Substitutions in a nanobody modelled against 3-aminobutyryl-CoA ammonia lyase

The target was 3-aminobutyryl-CoA ammonia lyase, a bacterial enzyme, and the binder was a 113-residue nanobody. All structures and all shifts in binding described here came from computation, and none was checked by experiment.

Target sequence: MAPRRYQVTHRVRMGQSDAHYDGDLVDGARILALFGDVATDLLIQSDGDEGLFRAYASVEFLAPVRAGDFLEVEGEITRFGKSSREMRFEARKVIEAERGSDPPGRARVLKRPILVCRAVGTCVVLGGGKRSKSELCRKKY

Starting nanobody: DVQLVESGGGLVQPGGSLRLSCAASESISRFKFMAWYRQGPGEQRELVAVIFRSGGTYYADSVKGRFTISRDNAKNMVYLLMSNLRPEDTAVYYCNRKAKEPWGQGTQVTVSS

Folding the sequences together gives this model.
Amino acid sequence: MAPRRYQVTHRVRMGQSDAHYDGDLVDGARILALFGDVATDLLIQSDGDEGLFRAYASVEFLAPVRAGDFLEVEGEITRFGKSSREMRFEARKVIEAERGSDPPGRARVLKRPILVCRAVGTCVVLGGGKRSKSELCRKKY
Amino acid sequence: DVQLVESGGGLVQPGGSLRLSCAASESISRFKFMAWYRQGPGEQRELVAVIFRSGGTYYADSVKGRFTISRDNAKNMVYLLMSNLRPEDTAVYYCNRKAKEPWGQGTQVTVSS
């Protein structure tokens, strides 16, 4: 009776290759790519399909992210339509690299994770696969 | 199109280990994710593990803590390291990048007591 909850979390380290600008700052577009991965994970769980990301309703970039930081990237399906899946996303910095450290490469675990990005978006599912086995006799003919 | 070839299966005793390999005909660094699935006799295919380009991973509850998915982009390989194998892990294992058709031949893992 209660709807099944679909939630996933990815832990990702930002490497120097993720820094887009001169220096170590990570582009907001990279964070949205991480949300895309979480969305695909959710769609595989809920629908067994990679689906397509349709649109964001909102995106808020709330704090900077730099190479060496670790993010926890969370997503959840909040609404099921016929072919659409509305999702909420949050990315939090959980480990912060220490800039200018000696030796280099020092980082600290944050006592309180920092929300760096929040978004709401919608994906669509293309269908297919073996899910047609179960009760789909009623659907196709 | 992209060919995925599974290997590394075999017969193993309970508690044993195996490493499955998935060789891709194209660069795997372009794929958003790679996944392992398995299908036991008379059962539906089930998701086992996923690795994303970003480094995120997912494991089914039945294998969490025992299986490890990994990739080597330079070799175009995805691996599934299976430890502490149980009879219920007996299945044909498939790697996949679309979460759907097409499926390869798979590789048989048999855990017999």

The site comprised a strand from V8 to V12, a helical stretch from A33 to Q45, the following loop from G48 to E50, and part of the C-terminal tail. Numbering runs sequentially along each chain, with no antibody scheme applied.

At the start, the binder's K32 and F33 in CDR1 lay against the target helix, while F52, S54 and Y58 in CDR2 covered H10 and the helix from D37 to Q45. Each candidate was made from the template, meaning the best design so far, and compared with it.

1. G56T+R97K+K98R brought a large increase in predicted affinity and became the template. In CDR2, T56 rested against the target's H10, which glycine had only grazed. In CDR3, R98 formed a salt bridge to the target's E50, where lysine had made little contact, and K97 just brushed the same glutamate. The pose shifted too: the binder's R53 gained a salt bridge to D37 and its framework L47 met L136, while K32, F33 and F52 each gave up a contact. Pairing arginines with two target carboxylates plausibly helped, but no single substitution could be credited.

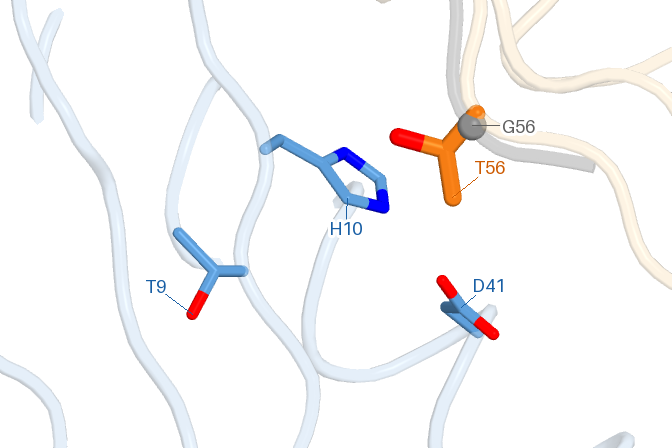
G56T near the target's T9, H10 and D41, with the old binder laid onto the new pose, the old residue in gray, the new in orange and target residues in blue. Dashes in these pictures mark polar contacts in a single prediction; the description keeps to bonds found in a majority of the models.

2. R53W caused a steep decrease in predicted affinity, and the template was kept. The CDR2 arginine had lain along the target's D37 and paired with its charge. With tryptophan the binder could not be placed reliably, so its contacts were unknown. A rigid, neutral ring was presumably a poor partner for the aspartate.

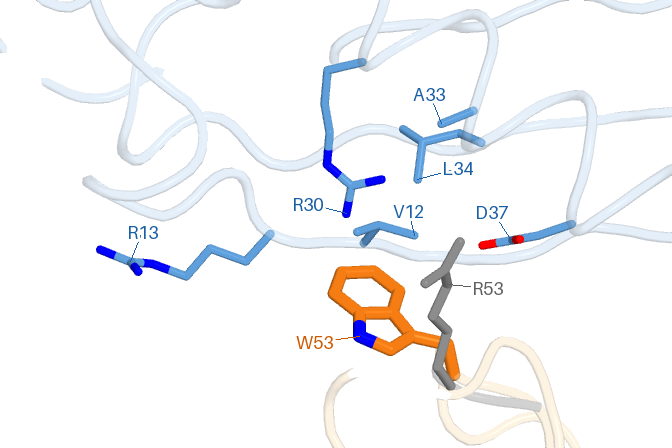
R53W laid onto the earlier pose, near the target's R30, A33, L34 and D37.

3. With S54T, predicted affinity increased, and the substitution was carried forward. In the template, this CDR2 serine touched and hydrogen-bonded to the target's H10. Threonine preserved both interactions and also reached V12 and D37, although the binder's Y58 lost touch with Q45. The added methyl group probably filled space between strand and helix without sacrificing the hydroxyl.

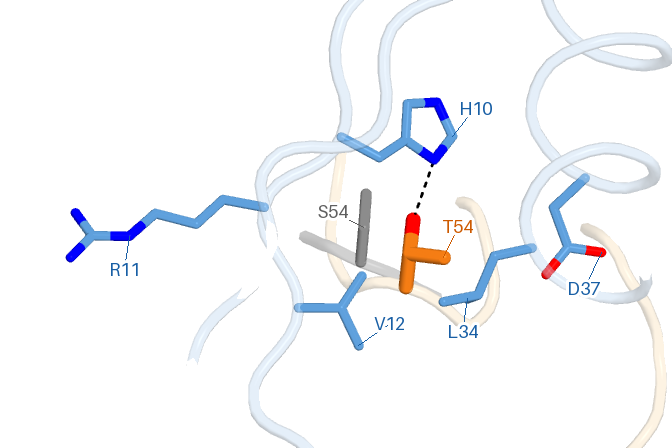
S54T among the target's H10, V12, L34 and D37.

4. T56S left predicted affinity essentially unchanged, so T56 stayed. Serine lay against the target's H10 as threonine had, suggesting that the methyl group mattered little at this CDR2 position. The pose moved, with the binder's Y58 regaining Q45 but losing its hold on D41, and L47 leaving L136. The interface apparently tolerated that rearrangement.

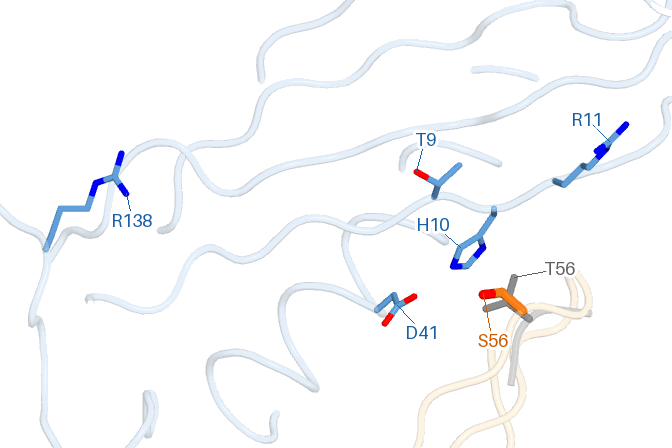
T56S beside the target's T9, H10 and D41.

5. Predicted affinity decreased sharply with R53E+Y59R+R98Y, which was set aside. No dependable pose emerged. The substitutions removed the arginines that had paired with the target's D37 and E50, and put a like charge at the position facing D37. The binder's Y59 had touched K139 and made a main-chain hydrogen bond to C137, so arginine there may also have been repelled by the basic tail. The three effects could not be separated.

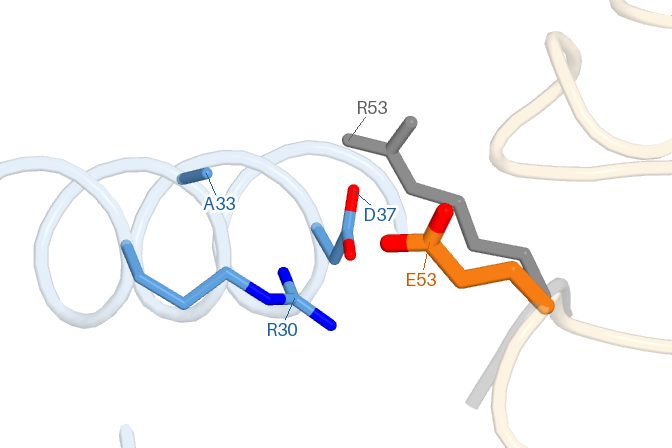
R53E laid onto the earlier pose, near the target's R30, A33 and D37.

6. R53Y+T54N+Y58D produced a large decrease in predicted affinity and was not retained. All three positions were in CDR2. In the template, R53 had paired with the target's D37, T54 had fitted against H10, V12 and D37, and Y58 had hydrogen-bonded to D41 and R138 while lying against L136 and C137. The variant had no trustworthy pose. Losing a positive charge and adding a negative one opposite an acidic helix was a likely cause, though the share of each substitution was unclear.

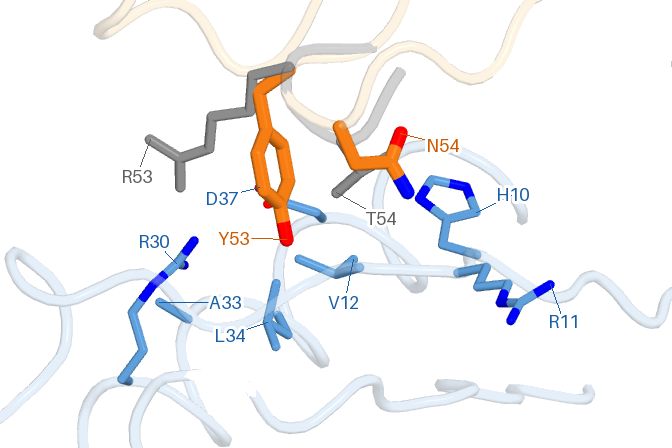
T54N and R53Y laid onto the earlier pose, near the target's H10, V12, L34 and D37.

7. A99T increased predicted affinity and gave the next template. Alanine at this CDR3 position had bonded to the target's E50 only through its own backbone. Threonine kept that bond, added one from its hydroxyl to the E50 main chain, and nestled against I44, D49 and E50. A small, branched, polar side chain seemed well suited to a spot offering both a hydrophobic surface and exposed loop backbone.

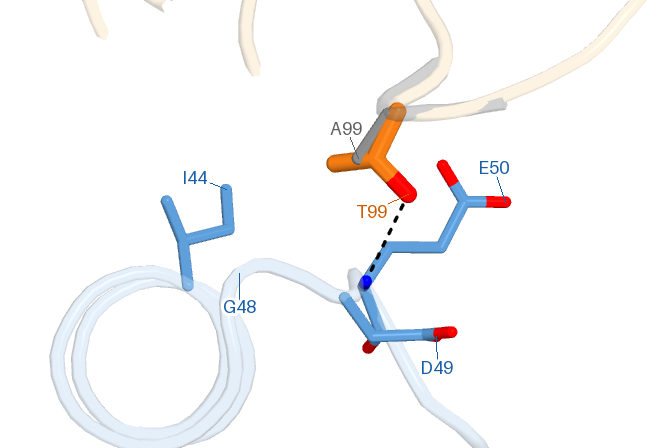
A99T beside the target's I44, G48, D49 and E50.

8. For R53I, the decrease in predicted affinity was large, and the template stood. Isoleucine could not reproduce the salt bridge to the target's D37, and the complex could not be modelled with confidence. Since a compact aliphatic side chain fared as poorly as tryptophan, excess bulk was unlikely to be the whole explanation.

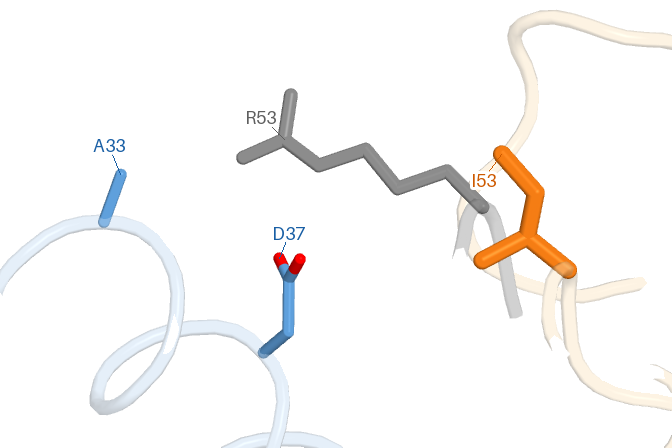
R53I laid onto the earlier pose, next to the target's A33 and D37.

9. R53N+T54S+R98A decreased predicted affinity substantially and was discarded. Here a pose was retained and the losses could be seen. N53 made no consistent contact with the target, A98 scarcely reached E50, and S54 touched H10 but lacked the hydrogen bond and the contacts with V12 and D37. The binder's T99 also loosened its grip on E50. K32 settled against D37 and T40, which apparently could not make up for these losses, including both arginine salt bridges.

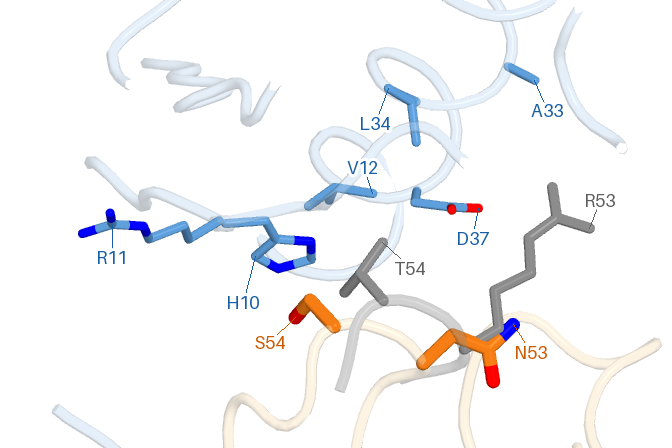
T54S and R53N near the target's H10, V12, A33 and D37.

10. F52Y led to a marked decrease in predicted affinity, so phenylalanine remained. The CDR2 ring had sat against the target's H10, T40 and D41. Tyrosine gained a hydrogen bond to D41 but lost T40, and the pose shifted, breaking the K32 bond to T40, the Y58 bond to D41 and the L47 contact with L136. The last two had also been lost in candidate 4 without evident cost. The likelier problem was therefore a hydroxyl that fitted poorly here and pulled the binder away from T40.

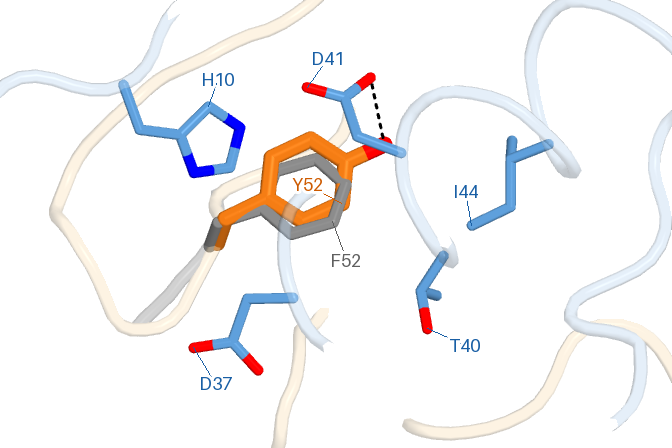
F52Y among the target's H10, D37, T40, D41 and I44.

11. Under R53S, predicted affinity decreased greatly, and the candidate was dropped. Serine still hydrogen-bonded to the target's D37, but the salt bridge and the contact made by the long side chain were gone, and the neighbouring T54 no longer touched D37. This was the clearest sign that a neutral hydrogen bond could not stand in for the charge and reach of arginine.

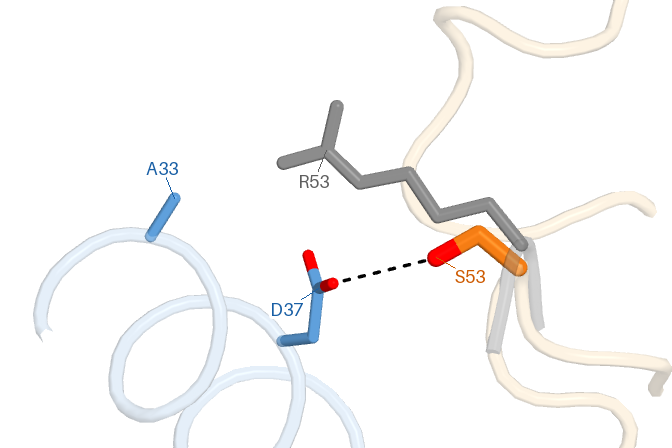
R53S next to the target's A33 and D37.

12. K32Y resulted in a severe decrease in predicted affinity and was not kept. The CDR1 lysine had donated a hydrogen bond to the target's T40, and with tyrosine no convincing pose was found. That one bond hardly explained so large an effect. The ring may have crowded the helix, or the lysine's charge may have been useful near D37.

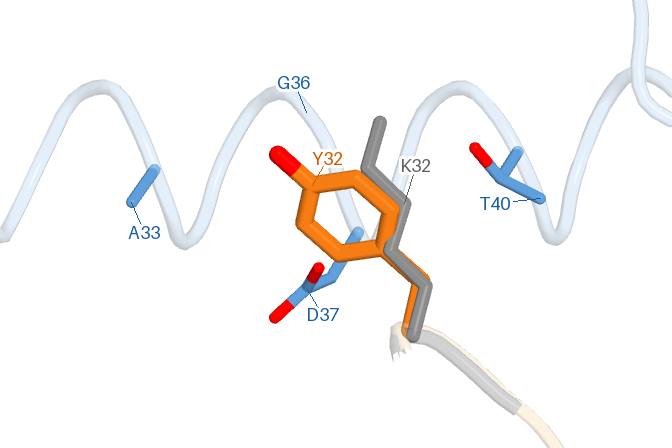
K32Y laid onto the earlier pose, by the target's A33, G36, D37 and T40.

13. T54A+Y59W+T99M made no appreciable difference to predicted affinity, and the template was unchanged. A54 kept only a contact with the target's H10. W59 preserved the main-chain bond to C137 and spread over R138 and K139. M99 retained its backbone bond to E50 and extended its contacts to G48, but lacked the threonine's hydroxyl bond, and the binder's K100 lost a salt bridge to D49. Broader packing may have offset the missing polar interactions, so none of the three could be called neutral on its own.

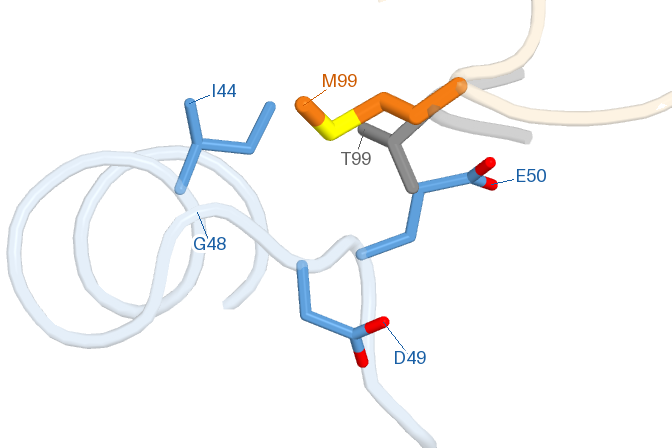
T99M beside the target's I44, G48, D49 and E50.

14. A large decrease in predicted affinity followed F33Y+F52L+Y58E, which was rejected. Three aromatic residues changed at once: F33 had covered the target's T40, I44 and E50, F52 had covered H10, T40 and D41, and Y58 had bonded to D41 while touching Q45, L136 and R138. The variant could not be positioned reliably. Reduced packing and a new carboxylate near D41 were both plausible causes.

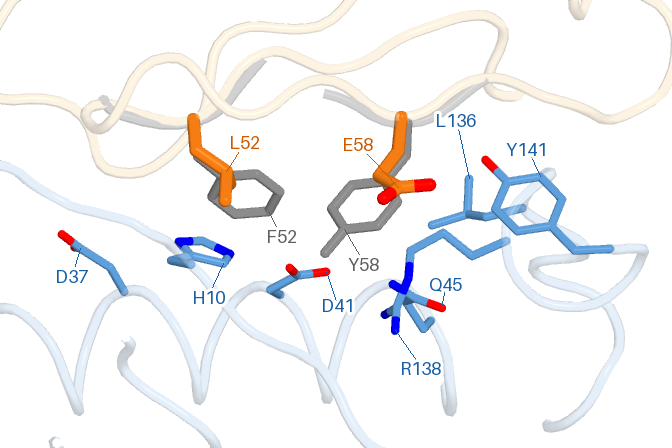
Y58E and F52L laid onto the earlier pose, near the target's H10, D41, Q45, L136 and R138.

15. Y58D alone decreased predicted affinity strongly, and tyrosine stayed. No credible pose remained. The tyrosine had linked the target's helix, at D41 and Q45, to its tail, at L136 and R138. Aspartate was probably too short to span them and may have been repelled by D41. This substitution could by itself have accounted for the outcome of candidate 6.

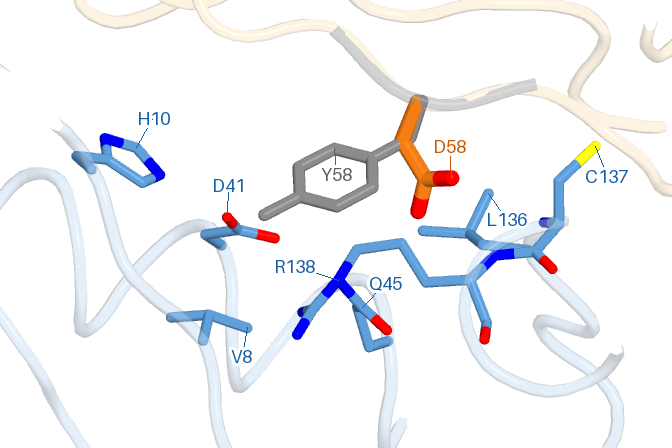
Y58D laid onto the earlier pose, near the target's D41, Q45, L136 and R138.

The best design overall was candidate 7, carrying S54T+G56T+R97K+K98R+A99T. Its predicted affinity was far above that of the starting nanobody, and its interface was modelled with confidence.

Final nanobody: DVQLVESGGGLVQPGGSLRLSCAASESISRFKFMAWYRQGPGEQRELVAVIFRTGTTYYADSVKGRFTISRDNAKNMVYLLMSNLRPEDTAVYYCNKRTKEPWGQGTQVTVSS

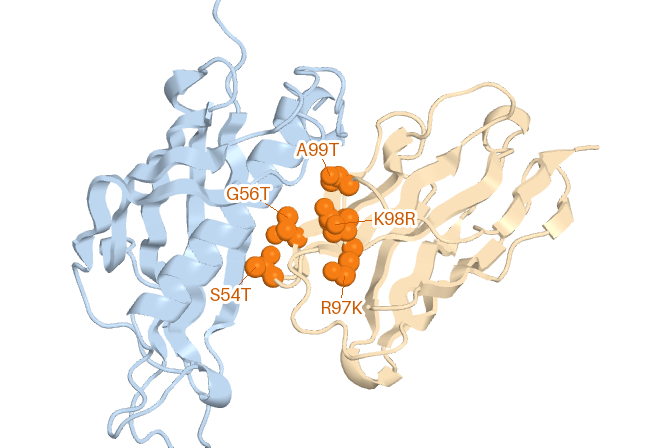
The whole final complex, with the target in pale blue, the binder in pale orange and the side chains that differ from the start as orange spheres.

The predictions favored a binder that met this target's acidic residues with long, positive side chains. The strongest case was R53 opposite the target's D37, where every replacement tried, alone or in combination, came with a large loss. R98 paired similarly with E50, although it was never varied alone, and K32 was preferred to tyrosine beside T40.

Along the helix, the predictions favored aromatic residues: an unsubstituted F52 ring against H10, T40 and D41, and Y58 between D41 and the tail. F33 covered I44 but was not tested separately. Threonine was favored over serine at binder position 54, against H10 and V12, and over alanine at 99, against I44 and the E50 loop, while either serine or threonine served at 56. The changes to avoid were removing the charge at 53, putting an acid at 58, adding a hydroxyl at 52 and placing tyrosine at 32.